Mutating a nanobody against a putative gamma-glutamylcyclotransferase

The target, a putative gamma-glutamylcyclotransferase from Pleosporales (possibly one domain of it): MRISREAGDPDFITGYPNVPNLLCYMFFYGSLVDPDVICTIARLSDMPMVRPASITGFKMKMWGIYLALLPMPPQIPQTKSDEDKINGVLWKCTSEDQFRCLAEYETSAYTWCECDARHENEEEVKECVTFCWAGDAESRELVKGRFDVERWRRYFKASVTGKDD

The starting binder, a 115-residue nanobody: QVQLVESGGGLVQAGGSLRLSCAASGFTVSGKNMYWYRQAPGKEREWVAAIYVGNGRTEYADSVKGRFTISRDNAKNTVYLQMNSLKPEDTAVYYCYVRYGGEYWGQGTQVTVSA

Co-folded model of the target and the binder:
Amino acid sequence: MRISREAGDPDFITGYPNVPNLLCYMFFYGSLVDPDVICTIARLSDMPMVRPASITGFKMKMWGIYLALLPMPPQIPQTKSDEDKINGVLWKCTSEDQFRCLAEYETSAYTWCECDARHENEEEVKECVTFCWAGDAESRELVKGRFDVERWRRYFKASVTGKDD
Amino acid sequence: QVQLVESGGGLVQAGGSLRLSCAASGFTVSGKNMYWYRQAPGKEREWVAAIYVGNGRTEYADSVKGRFTISRDNAKNTVYLQMNSLKPEDTAVYYCYVRYGGEYWGQGTQVTVSA
Repeated sequence: MRISREAGDPDFITGYPNVPNLLCYMFFYGSLVDPDVICTIARLSDMPMVRPASITGFKMKMWGIYLALLPMPPQIPQTKSDEDKINGVLWKCTSEDQFRCLAEYETSAYTWCECDARHENEEEVKECVTFCWAGDAESRELVKGRFDVERWRRYFKASVTGKDD
Repeated sequence: QVQLVESGGGLVQAGGSLRLSCAASGFTVSGKNMYWYRQAPGKEREWVAAIYVGNGRTEYADSVKGRFTISRDNAKNTVYLQMNSLKPEDTAVYYCYVRYGGEYWGQGTQVTVSA
């Protein structure tokens, strides 16, 4: 339960005065795309249902071996052909406790952002939440690269889920 | 109904300061990313500053970094743009912007910086 801040610290979960209705869809793009990881971290009793989806309006960087999203200001007028598309999954968060567990897993290196997601069938899901980089957008810790989800599963997933390979 | 109302614009000498306000209604500013854009005569509207949900991280266009500061007052449901060291190039109509299901703009407030 311990993280870089105390559980229940309003600055950690809300960090900021408004933690909106957290009974909403969350977009995952790193290790949390894996349903086993979601299940373990959010302490679910059943395997979660996730759906493939994508978001736009973010730059993608690496922090160590992990992805870090940086929101970008909307282009006006918006052009779809130039969008940086980020693939991931949507999962419906149904309790504040689930959100707190996920935020603790992401640590204080990440904070939450709003996003609009789109399923593979082009159905749009508005007012979703994702985790994004909490620090300076120009931090030297952020580098170019990509997240290798298969490598992460091979070497790190067991330490998170507590299961052998 | 989502509504944004800007105020605080005016005429100011180069090197001076102004503080713009964006009073929001129909939503809570702390729950949405909030933005300032500006439009100079004959130019396209350009992004100026952002304040993000979560930890309140801010971001600025290169042309205004170090001179402008975006902030919000959640009790007043208001977003601010503090503009210091103003230059004639900052002359524009300044707009507050939010995405809340759709795109919403204020009517804008004129800032004029004389040499």

The site combined a strand, target T111 to E114, with a proline-rich stretch, target P71 to I76. Binder N33, V53 and N55 lay against the strand, while binder K32 formed salt bridges with target E114 and E127. Binder Y35, Y37, W47, Y52, Y97, R99 and W105 covered the proline-rich stretch.

All structures and binding outcomes here were predicted by computation, not measured. Numbering is sequential along each chain and follows no antibody scheme. Each round mutated the reference, meaning the best design so far.

1. G54F and G56A, made together in CDR2, lowered predicted affinity. G54 had only grazed the target, whereas F54 rested against target T111, W112 and C113; position 56 made no lasting contact in either form. The binder shifted, and its N55 lost hydrogen bonds to target T111 and A134, suggesting that the added bulk displaced the loop. Neither mutation was kept.

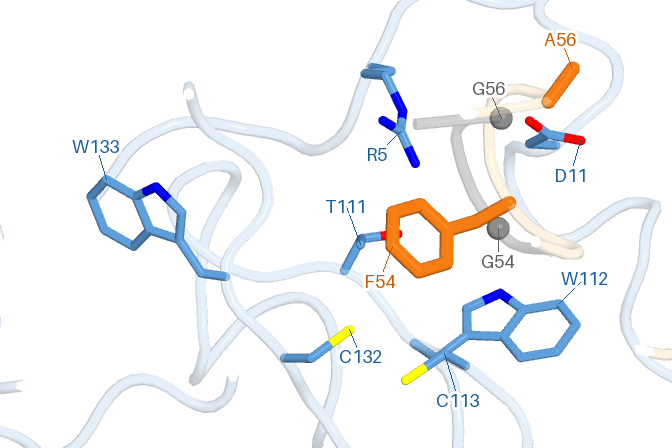
G54F and G56A near target T111, W112 and C113, with old side chains gray, new ones orange and target residues blue. Only one of the repeated predictions is pictured each time, with dashes for its possible hydrogen bonds; some don't hold up in repeat predictions, and the text doesn't count them.

2. As a result of G31Q in CDR1, predicted affinity increased. The glycine had brushed target N18 and E114, and the glutamine met target P17 and E114 just as lightly. Binder K32 lost its salt bridge to target E127, and binder Y97 left target I76, so the contacts did not explain the gain. This variant became the reference.

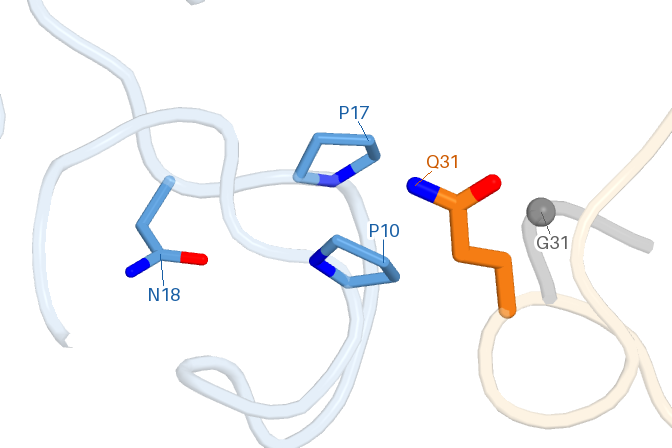
G31Q beside target P10, P17 and N18.

3. For Y52S in CDR2 with Y97W in CDR3, the prediction was far worse binding. The tyrosines had lain against target P71 and P74, respectively, but the variant could not be placed reliably. Aromatic rings pack well against proline, so removing one or enlarging the other may have spoiled the fit. Both mutations were dropped.

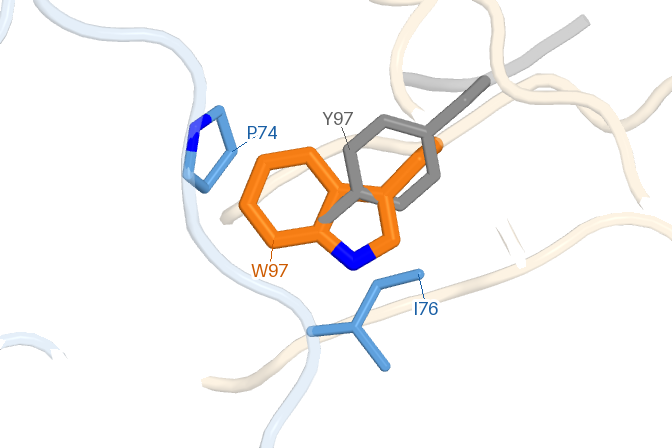
Y97W with target P74 and I76.

4. Applied to the reference, G101K in CDR3 was neutral for predicted binding. The glycine's backbone hydrogen bond to target K126 gave way to lysine packing against target E127. Binder K32 regained its salt bridge to target E127, while binder R99 lost one to target D116, changes that may have cancelled. The reference stood.

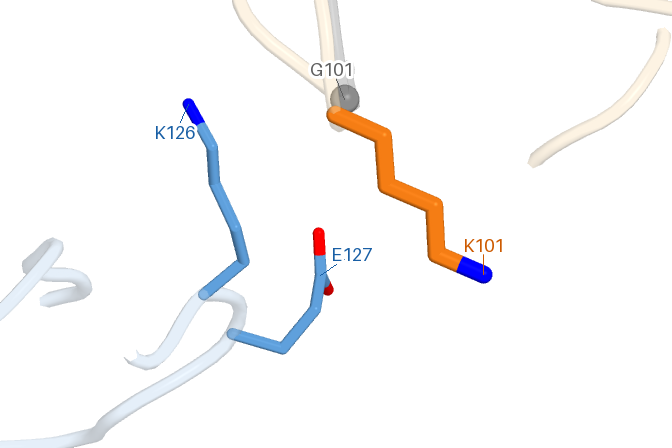
G101K beside target K126 and E127.

5. The Y97M variant, altered in CDR3, was expected to bind about as well as the reference. Methionine covered target P74 as tyrosine had, and binder R57 gained contact with target P71. A flexible nonpolar side chain apparently could replace the ring, but the mutation was not retained.

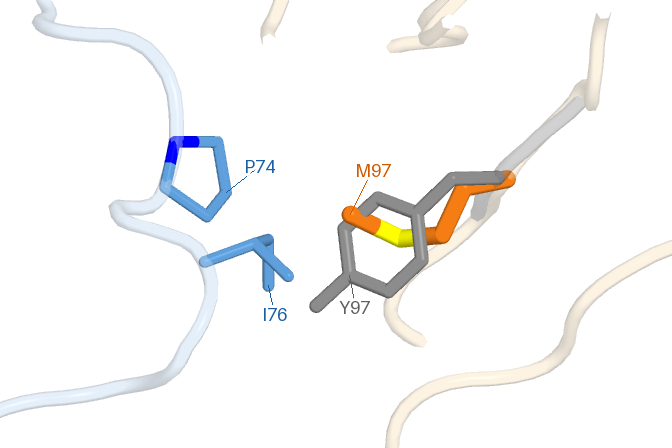
Y97M with target P74 and I76.

6. Modelled with the target, the variant carrying V53W in CDR2 and G101W in CDR3 seemed a far weaker binder. V53 had touched target C113, and the G101 backbone had hydrogen-bonded to target K126. No dependable binding arrangement emerged. Either tryptophan might have been too bulky, and both were discarded.

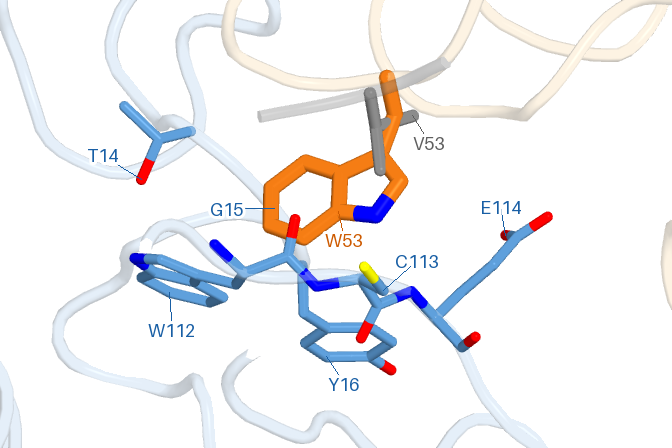
V53W near target Y16, W112, C113 and E114, with the variant laid onto the earlier design's pose.

7. N33S in CDR1 raised predicted affinity. Serine kept the backbone hydrogen bond to target E114 and replaced asparagine's packing with a side-chain hydrogen bond, its short hydroxyl plausibly suiting the carboxylate. Binder K32 switched its salt bridge from target E114 to E127, which also bonded to the binder's G101 backbone, and binder Y97 returned to target I76. N33S joined G31Q in the reference.

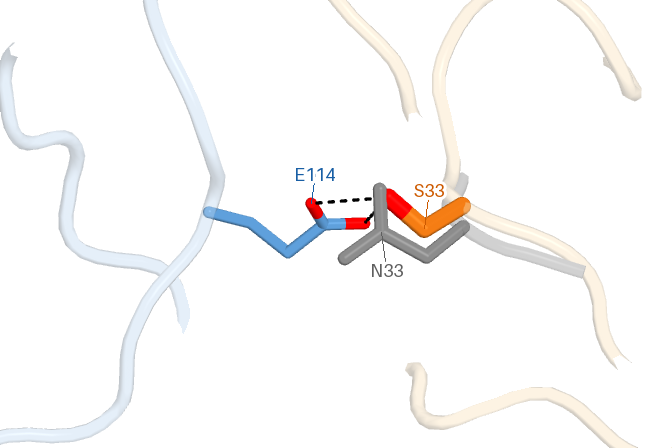
N33S beside target E114.

8. With Y52W in CDR2 and G101K in CDR3, predicted affinity increased. Tryptophan gave up tyrosine's hydrogen bond to the target P71 backbone but spread across target P71, M72 and P73. K101 kept the backbone bond to target E127 and packed against it, losing the bond to target K126. Binder Q31 and G54 gained hydrogen bonds to the backbones of target N21 and W112, respectively. Binder K32 again bridged to target E114, while binder Y35 left target P73. The broader ring was a plausible cause, since G101K had been neutral earlier, but that test preceded N33S. Both mutations entered the reference.

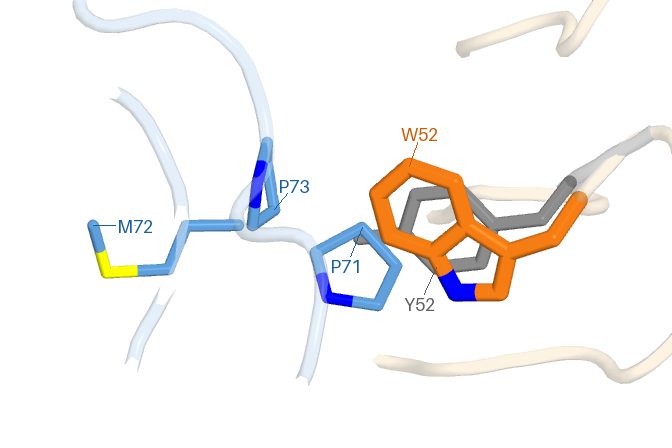
Y52W with target P71, M72 and P73.

9. For K32M in CDR1, the computed verdict was weaker binding. Methionine still lay against target E114 but could not reproduce lysine's salt bridges to target E114 and E127. Binder V53 also lost contact with target E114, and binder K101 its backbone bond to target E127. Because the side chains are similar in size, charge probably mattered. Lysine stayed.

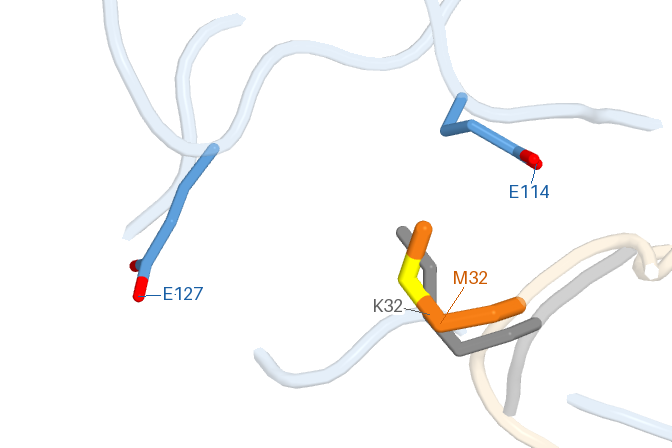
K32M with target E114 and E127.

10. Applied to the reference, V53I and N55L in CDR2 strongly disfavored predicted binding. Isoleucine retained contact with target W112 and C113 but not E114. Leucine touched target F12 and T111 without asparagine's hydrogen bonds to target T111 and A134. Binder Q31 lost its bonds to target V19 and N21, and binder K32 its bridge to target E114. Nonpolar packing seemingly compensated poorly for these polar links, and the pair was rejected.

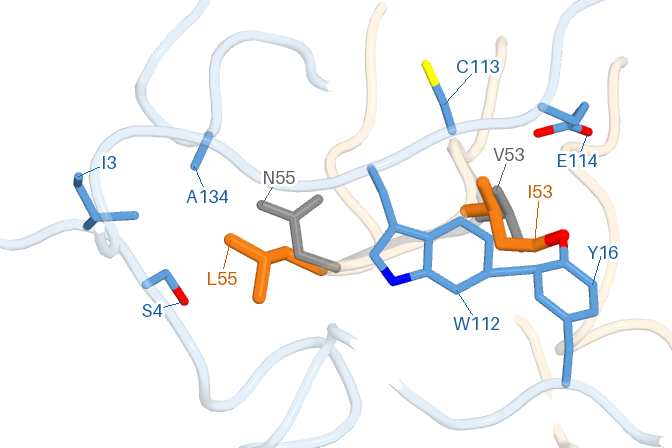
N55L and V53I near target W112, C113, E114 and A134, with the old binder laid onto the new pose.

11. The variant with N55Y in CDR2 and R99H in CDR3 was expected to bind far worse. Y55 kept its backbone bond to target T111 but merely packed against target A134. H99 exchanged arginine's salt bridge with target D116 for a hydrogen bond and left target P74. The binder moved, and despite new contacts elsewhere, its K32 lost its salt bridges. Lost charge pairing may explain the decline; neither mutation was kept.

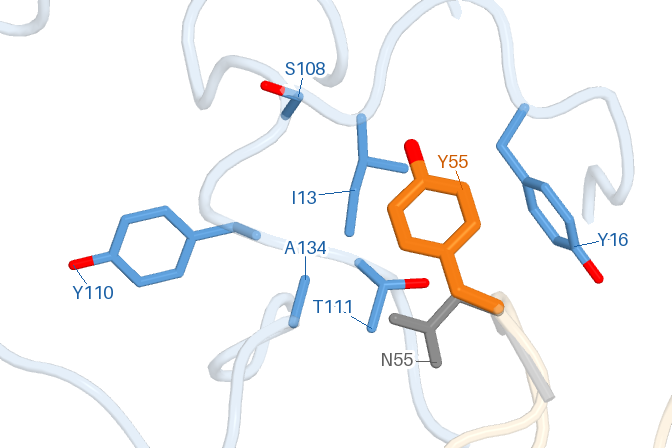
N55Y near target Y16, T111 and A134.

12. In the modelled complex, the CDR2 variant V53K appeared a far weaker binder. Valine had sat against target W112, C113 and E114, whereas the variant had no trustworthy placement. Despite the nearby glutamate, a long, charged side chain apparently did not suit this patch. Valine remained.

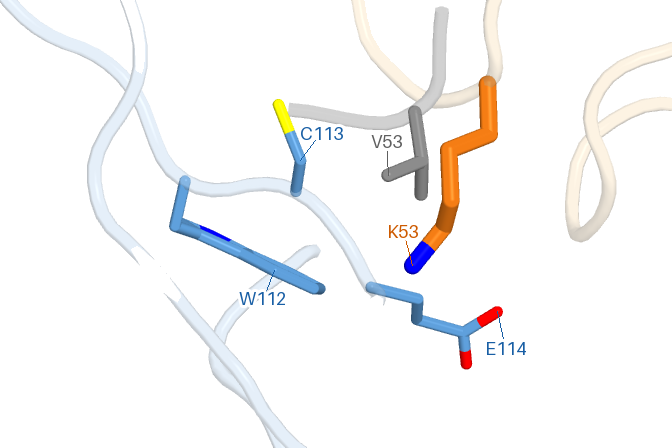
V53K with target W112, C113 and E114.

13. G54N in CDR2 sharply lowered predicted affinity. Asparagine packed against target Y16, T111 and W112 and hydrogen-bonded to target N18 and T111. However, glycine's main-chain bond to the target W112 backbone disappeared, as did binder Q31's bonds to target V19 and N21. Together with round 1, this suggested that a side chain here disturbed the close fit. The reference was unchanged.

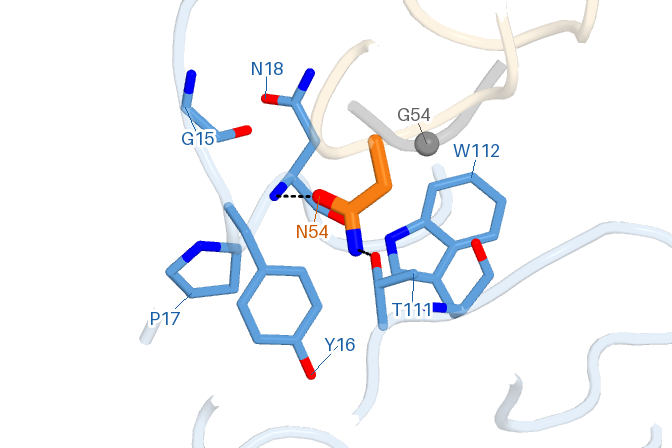
G54N among target Y16, N18, T111 and W112.

14. As a result of N55G in CDR2 and Y100L in CDR3, predicted affinity decreased. G55 only skimmed target R5 and T111, forfeiting the hydrogen bonds to target T111 and A134. L100 scarcely reached target E127, where tyrosine had rested, and binder K32 disengaged from target E114. Either smaller side chain could have been responsible, and both were set aside.

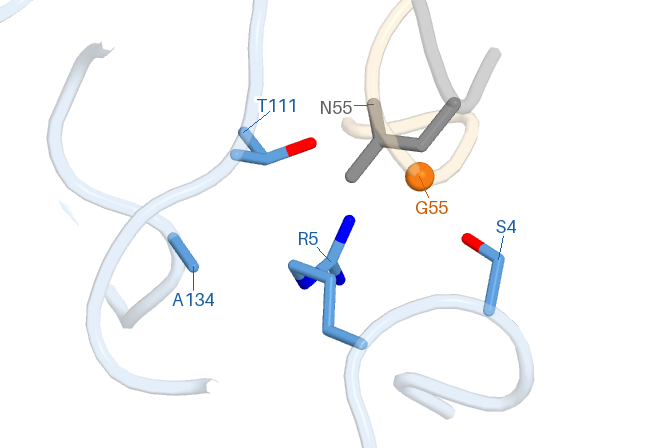
N55G near target R5, T111 and A134.

15. For R57W in CDR2 with K101R in CDR3, the prediction was worse binding. R57 had lightly touched target P71, W133 and the adjoining loop, whereas W57 settled against target R5. R101 kept the backbone bond to target E127 but lost the packing. The binder shifted, breaking the bonds from its G54 and N55 to target W112 and A134, which perhaps outweighed the new contact. Neither mutation was adopted.

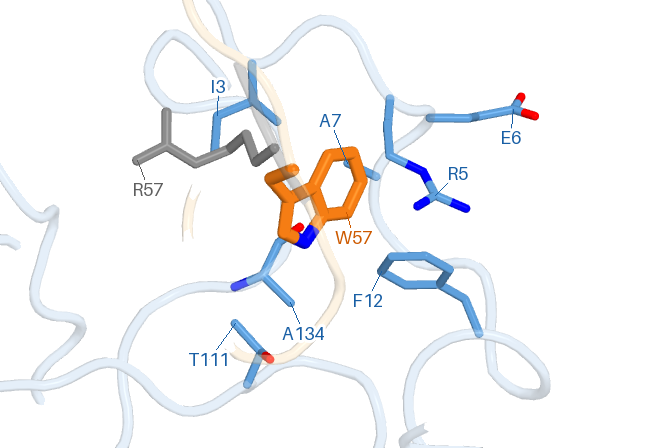
R57W near target R5, F12, T111 and A134.

The best design came from round 8 and carried G31Q, N33S, Y52W and G101K. It was predicted to bind far better than the start, with a confidently modelled interface.

Its sequence: QVQLVESGGGLVQAGGSLRLSCAASGFTVSQKSMYWYRQAPGKEREWVAAIWVGNGRTEYADSVKGRFTISRDNAKNTVYLQMNSLKPEDTAVYYCYVRYKGEYWGQGTQVTVSA

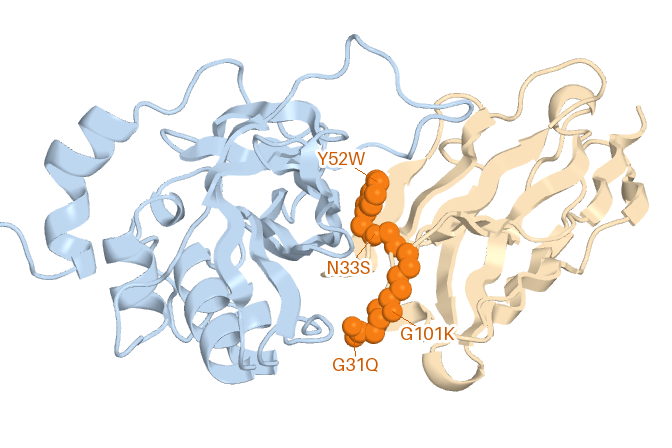
The final complex, with the target pale blue, the binder pale orange and the side chains that differ from the start as orange spheres.

Against this target, the predictions favored positive and polar side chains facing the acidic residues: binder K32 at target E114 and E127, and a small hydroxyl at binder position 33. Binder R99 paired with target D116, and binder Y100 and K101 lay against target E127, though their separate contributions were less certain. Glutamine was preferred to glycine at binder position 31. Over target P71 to I76, the favored binder surface was aromatic, with W52 alongside Y35, Y37, W47, Y97 and W105, although methionine was tolerated at position 97.

Along the target strand, the predictions favored keeping the binder's compact V53, side-chain-free G54 and hydrogen-bonding N55, although N55 was never mutated alone. They argued against adding bulk or charge to this turn, neutralizing binder K32, or gaining new contacts at the expense of hydrogen bonds to the target backbone.